Designing a minibinder for a Pseudoalteromonas orphan protein

How does a binder recognize a helical surface where oily and aromatic side chains lie among charged and polar ones? It must cover the nonpolar groups while leaving their polar neighbors either a partner or access to water. This site on an orphan protein from Pseudoalteromonas poses that problem.

Target sequence: MNQAVLFNDDVSFDAQLQQLTFSAMANGQLIQCVIELTNFKLANKNEALVYFQLYKFDYEELAEQLIEDEEYDDNGLIVITQEF

Starting minibinder, 94 residues: SPKEKAKQEVIAALVEVASNIQNGKSKEEIIASLENALVVAKKNGGDYQEVYDGGAKLLKQVKGFKDKDPKKVKEFGKKIIKDLREYVAIAAAQ

Here is the predicted structure of the unmutated complex.
Amino acid sequence: MNQAVLFNDDVSFDAQLQQLTFSAMANGQLIQCVIELTNFKLANKNEALVYFQLYKFDYEELAEQLIEDEEYDDNGLIVITQEF
Amino acid sequence: SPKEKAKQEVIAALVEVASNIQNGKSKEEIIASLENALVVAKKNGGDYQEVYDGGAKLLKQVKGFKDKDPKKVKEFGKKIIKDLREYVAIAAAQ
């Protein structure tokens, strides 16, 4: 089974929720991926973008696996709770 | 503050290298960004000597990497980024 997942370069950060959001295209669908941070706090957007750029490979691999396994939440989101 | 500005400048240069690797930029572009990171670390003084020394080691590794297999290129890139994370942490601690 070949499922190509293409990630967009569109990361955003919500400081109140401590969430990073980025999107992917799979099978013609736009999929929203959310990183939920609970163990540390990113102070601002610049810190969040630094963090994401340092771990981008890891988060894309996690998101790809979750998409392949069809592990969408009740709202159709891919939720990643891994922290590095 | 001059100290905070120096820290952010060094971090930004290191992150640029990581970004170039993860966005599939050419070997030449990655080398150029590493060379810039060394210039920025050196310019900001002895507090960043460890970053400079680490960056120089990474530059040598990148220049010496010749494999064209996409899987090995990605694996090498991940290894370089792992080291860059440590140097960002060192810079952030200044």
């Amino acid at each position: 089974m070949n499922q190509a997942v293409l990630f967009n370069d569109d990361v955003s950060f919500d400081a109140q929720l401590q969430q990073l959001t980025f999107s992917a295209m799979a099978n013609g669908q736009l999929i929203q991926c959310v990183i939920e941070l609970t163990n540390f706090k990113l102070a601002n957007k610049n810190e969040a973008l630094v963090y994401f750029q340092l771990y981008k490979f890891d988060y894309e691999e996690l998101a790809e696996q979750l998409i392949e396994d069809e592990e969408y939440d009740d709202n159709g989101l891919i939720v990643i709770t891994q922290e590095f | 503050s001059p100290k905070e500005k120096a820290k952010q400048e060094v971090i930004a240069a290191l992150v640029e290298v990581a970004s170039n690797i993860q966005n599939g930029k050419s070997k030449e572009e990655i080398i150029a960004s590493l060379e810039n990171a060394l210039v920025v670390a050196k310019k900001n003084g002895g507090d960043y000597q460890e970053v400079y020394d680490g960056g120089a080691k990474l530059l040598k590794q990148v220049k010496g990497f010749k494999d064209k297999d996409p899987k090995k290129v990605k694996e090498f890139g991940k290894k370089i980024i792992k080291d860059l994370r440590e140097y960002v942490a060192i810079a952030a601690a200044q």

All structures and binding outcomes here are computational estimates, and none has been measured.

The starting binder meets the target with helices 1 and 4. Each mutant alters the parent sequence, meaning the best binder so far, and residues belong to the binder unless assigned to the target.

What does R85→E do on helix 4?

Result: The mutation is predicted to be strongly deleterious. R85 forms a salt bridge with target D58, hydrogen-bonds to the backbone of target L54, and lies against target L54 and Y55. The mutant cannot be placed reliably, plausibly because glutamate brings a negative charge toward an aspartate and cannot donate that hydrogen bond.

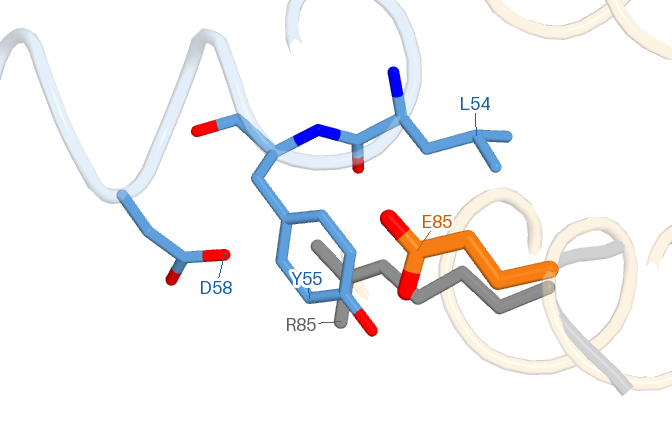
R85→E is overlaid on the parent's pose, with the old side chain gray, the new one orange, and target L54, Y55 and D58 blue. Throughout, dashed lines are the polar contacts of just the one model drawn; some don't hold up in repeat predictions, and the text doesn't count them.

How does I81→L/R85→G fare on the same helix?

Result: This pair is computed to be highly unfavorable. I81 normally rests against target F57, and leucine changes its branching, while glycine removes the whole arginine side chain. No dependable complex emerges, and the two effects cannot be separated.

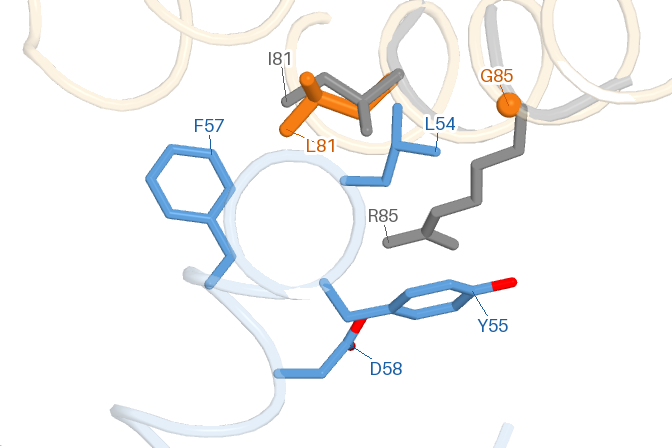
I81→L/R85→G is overlaid on the parent's pose beside target L54, Y55, F57 and D58.

What happens with S19→R/N23→G on helix 1?

Result: The change is predicted to be beneficial, and this mutant becomes the parent sequence. Where S19 only grazes target Q53, the longer arginine lies against it. Glycine gives up the hydrogen bond from N23 to target K56 and makes no lasting contact. The added packing may outweigh that loss, but neither mutation is tested alone.

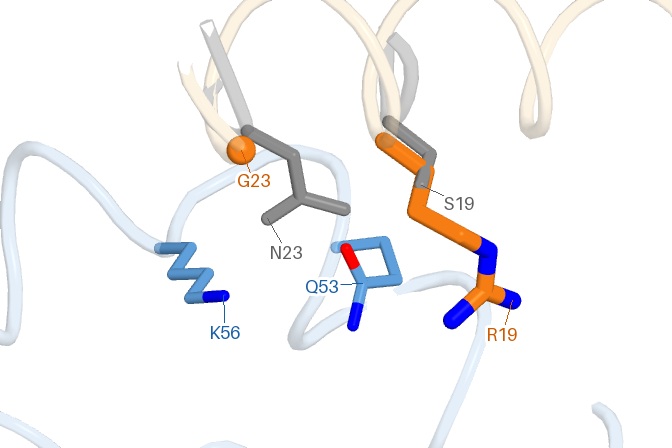
S19→R/N23→G is shown with target Q53 and K56.

What if I81→Y puts an aromatic ring on helix 4?

Result: The prediction is strongly unfavorable. Isoleucine contacts target F57, whereas the tyrosine mutant has no convincing docked arrangement. Aromatic rings often pair well, but this one may be too large for the space.

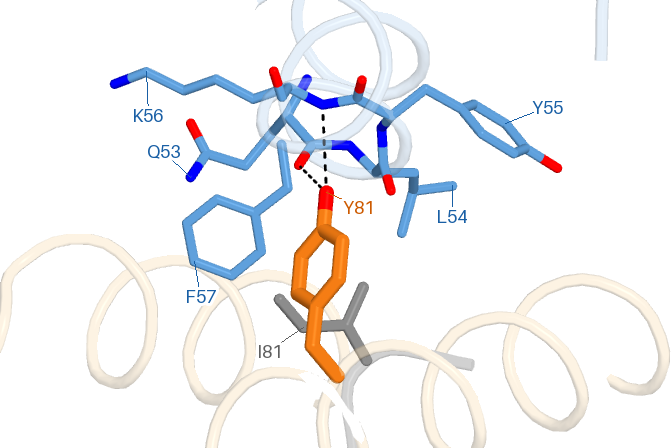
I81→Y appears beside target Q53, L54, Y55, K56 and F57.

How does shortening an amide side chain on helix 1, Q22→N, affect the design?

Result: It is computed to be highly favorable and joins the parent sequence. Q22 hydrogen-bonds to the target backbone at Q53, K56 and F57 and leans on the latter two residues. N22 bonds to both the backbone and side chain of target Q53 and still touches target K56. Elsewhere, I81 now reaches target L54, while K82 and R85 meet target F57. The shorter amide may let helix 4 settle more snugly.

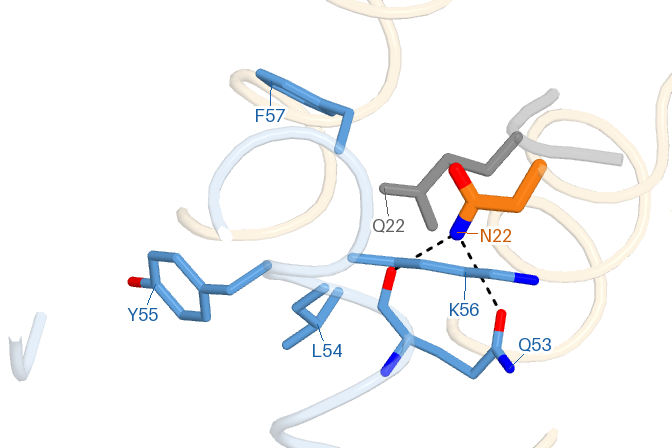
Q22→N is shown with target Q53, L54, Y55, K56 and F57.

What follows from enlarging a nonpolar residue on helix 1 with I11→W?

Result: Tryptophan is predicted to be strongly deleterious. Both side chains touch target V50, so the contacts do not explain the difference.

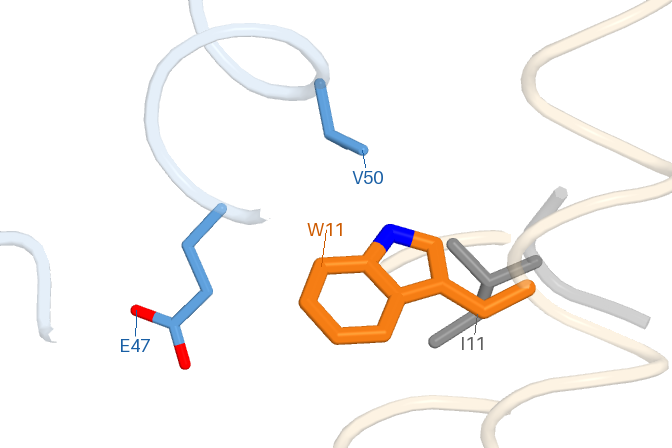
I11→W appears near target E47 and V50.

What about R19→T/I81→L, with a mutation on each contacting helix?

Result: Together they are computed to be very unfavorable. In the parent, R19 lies along target Q53 and I81 spans target L54 and F57; the mutant's placement is uncertain. Threonine's shorter reach, leucine's different shape, or both could be responsible.

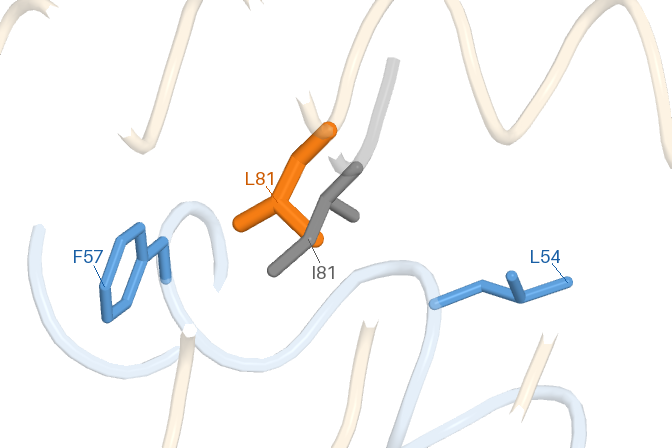
I81→L is shown with target L54 and F57.

How does helix 4 respond to the more polar pair I81→K/V88→H?

Result: A large loss in binding is predicted. I81 and V88 both cover target L54, with I81 also meeting target F57, and the mutant yields no trustworthy complex. Burying charged or polar groups against these oily residues probably costs too much lost hydration.

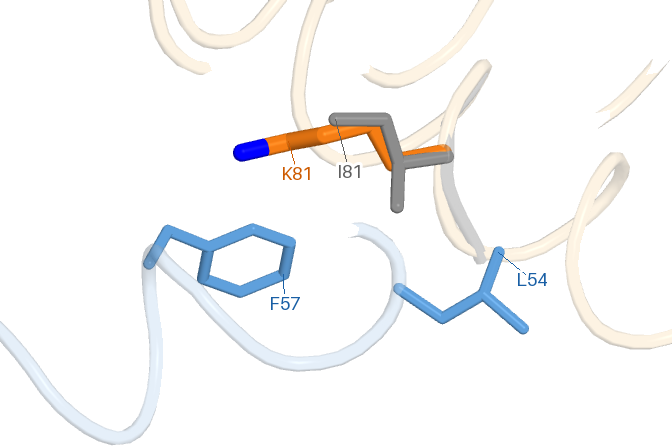
I81→K is overlaid on the parent's pose near target L54 and F57.

What do two valines, N22→V/I81→V, bring?

Result: The combination is predicted to be strongly deleterious. V22 touches target K56 and F57 but cannot make asparagine's hydrogen bonds to target Q53. V81 keeps target F57 and loses target L54. Meanwhile V15 leaves target Q53, and I21 and K74 replace K82 and R85 against target F57. The new contacts apparently fail to repay the losses, though neither valine can be blamed alone.

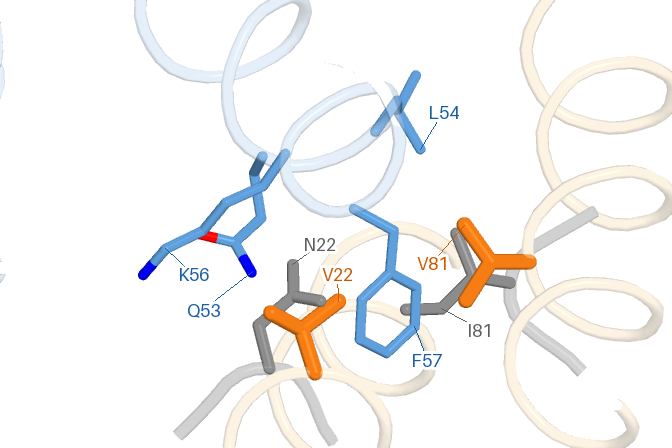
N22→V/I81→V appears with target Q53, L54, K56 and F57.

What is the effect of R85→Y?

Result: Tyrosine is computed to be highly unfavorable. The parent's arginine lies against target L54, Y55 and F57 while pairing with target D58. A ring offers packing surface but no positive charge, which may be why the mutant finds no clear position.

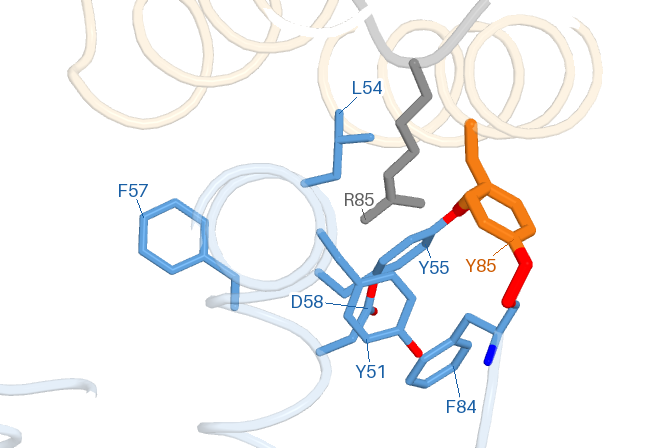
R85→Y is shown among target Y51, L54, Y55, F57, D58 and F84.

And what of a flexible nonpolar chain, R85→M?

Result: This too is predicted to be strongly deleterious, with no reliable binding geometry. Methionine resembles arginine's stalk but lacks the tip that bonds to target D58 and the target L54 backbone, suggesting that packing alone is insufficient.

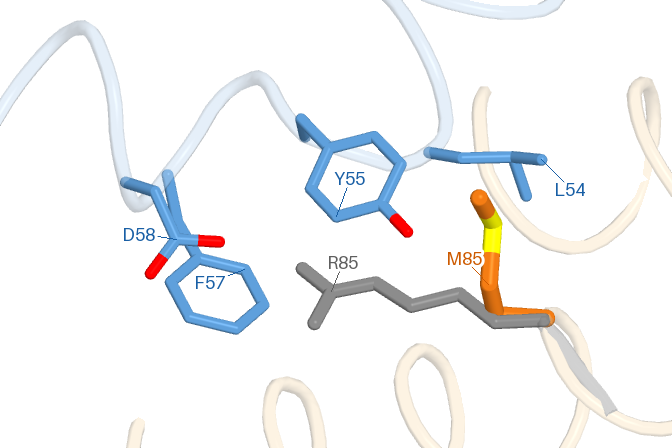
R85→M is overlaid on the parent's pose beside target L54, Y55, F57 and D58.

How does the pairing I11→M/R85→Y behave?

Result: The computed effect is very unfavorable. The parent's I11 touches target V50 and its R85 pairs with target D58, but the mutant's contacts cannot be assigned with confidence. Since R85→Y fares badly alone, this says little about methionine.

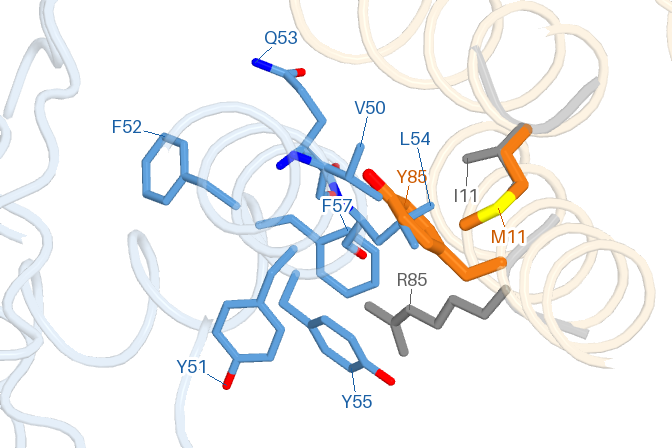
I11→M/R85→Y is overlaid on the parent's pose with target residues including V50, L54, Y55 and F57.

What comes of removing a methyl group from helix 1 with A18→G?

Result: The mutation is predicted to be strongly deleterious. A18 only brushes target Q53 and L54, so direct contacts hardly explain why the mutant lacks a well-defined complex. Glycine may destabilize the helix or leave a small cavity.

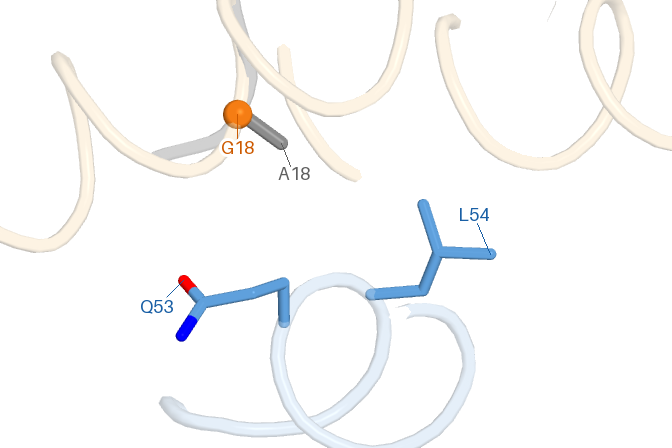
A18→G appears beside target Q53 and L54.

What happens when R85→K exchanges one positive side chain for another?

Result: Lysine is computed to be highly unfavorable, and its docking is unresolved. It could in principle pair with target D58, so charge alone seems inadequate. Arginine's broad, flat tip may be what allows it to engage that aspartate and the target L54 backbone together.

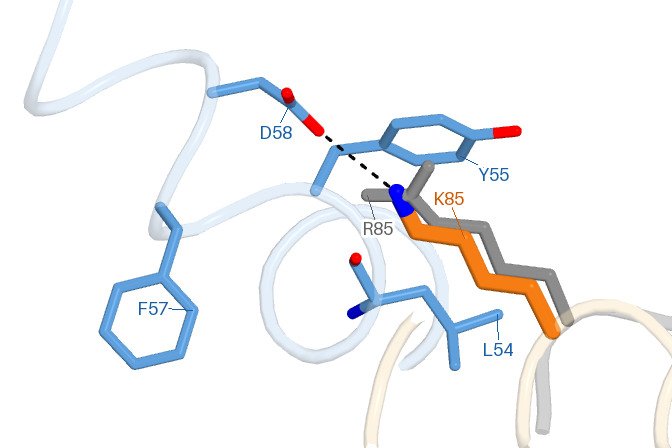
R85→K is shown with target L54, Y55, F57 and D58.

How does K82→A on helix 4 turn out?

Result: It is predicted to be deleterious, though less severely. K82 lies against target F57, while alanine makes no persistent contact. R85 also leaves that ring as I21 and K74 meet it, so lysine's hydrocarbon stalk may help position helix 4.

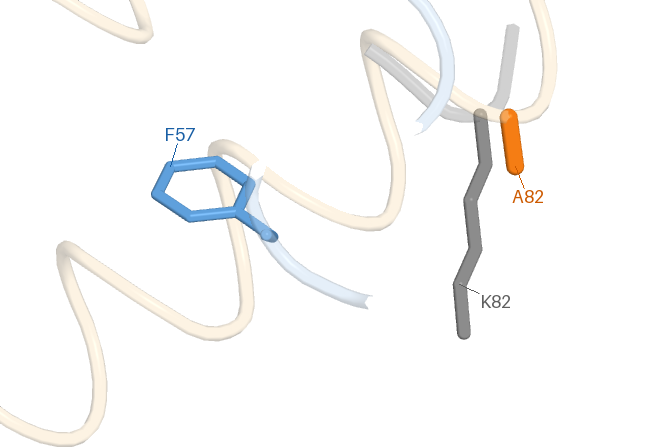
K82→A appears next to target F57.

What does V15→W/K78→N do across helices 1 and 4?

Result: The pair is computed to be strongly unfavorable. V15 sits against target V50 and Q53, while K78 touches target F57 and forms a salt bridge with target E61. The mutant has no credible placement, perhaps through crowding by tryptophan, loss of the charge pair, or both.

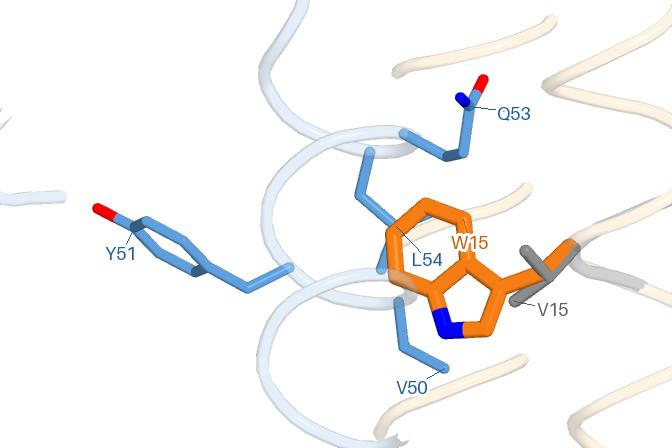
V15→W is overlaid on the parent's pose near target V50, Y51, Q53 and L54.

What about the neighboring helix 1 mutations A18→S/R19→H?

Result: They are predicted to be highly deleterious. Unlike the lightly touching alanine, S18 hydrogen-bonds with target Q53, using backbone groups on both sides, and H19 keeps arginine's contact with that residue. However, K82 and R85 both lose target F57. Local bonds may be gained here at the expense of packing elsewhere.

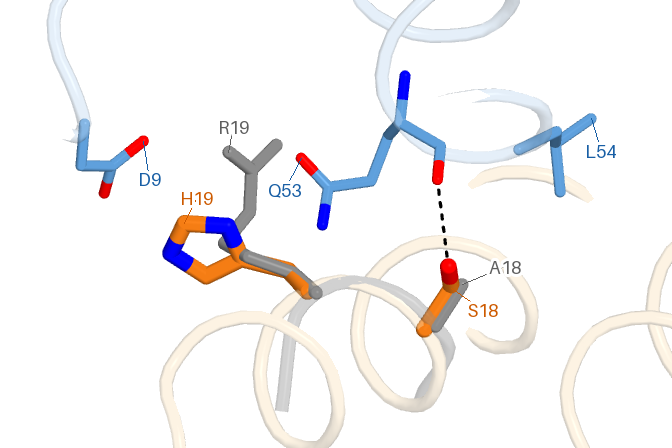
A18→S/R19→H is shown with target D9, Q53 and L54.

The best design overall carries S19→R/Q22→N/N23→G. It is computed to be far more favorable than the start, and its interface is predicted with confidence.

Final sequence: SPKEKAKQEVIAALVEVARNINGGKSKEEIIASLENALVVAKKNGGDYQEVYDGGAKLLKQVKGFKDKDPKKVKEFGKKIIKDLREYVAIAAAQ

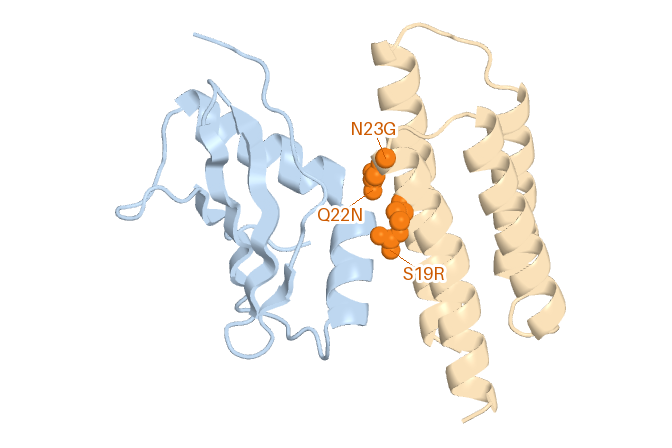
The whole final complex shows the target in pale blue and the binder in pale orange, with side chains that differ from the start as orange spheres.

What does this target want from a binder? The predictions favor nonpolar cover for target V50, L54 and F57, bordered by well-placed polar partners. On helix 4, that means arginine at 85 for target D58 and the nearby backbone, isoleucine at 81 across target L54 and F57, and a long side chain such as K82 beside that ring. K78 pairs with target E61 and V88 covers target L54, though neither is tested alone.

On helix 1, the predictions favor the short amide N22 for target Q53, alanine at 18, and aliphatic I11 and V15 against target V50, with R19 and G23 supported only as a pair. They argue against replacing R85, even with lysine, against large rings at 11 or 81, and against glycine at 18. Less directly, they discourage extra bulk at 15 and polar side chains at 81 and 88.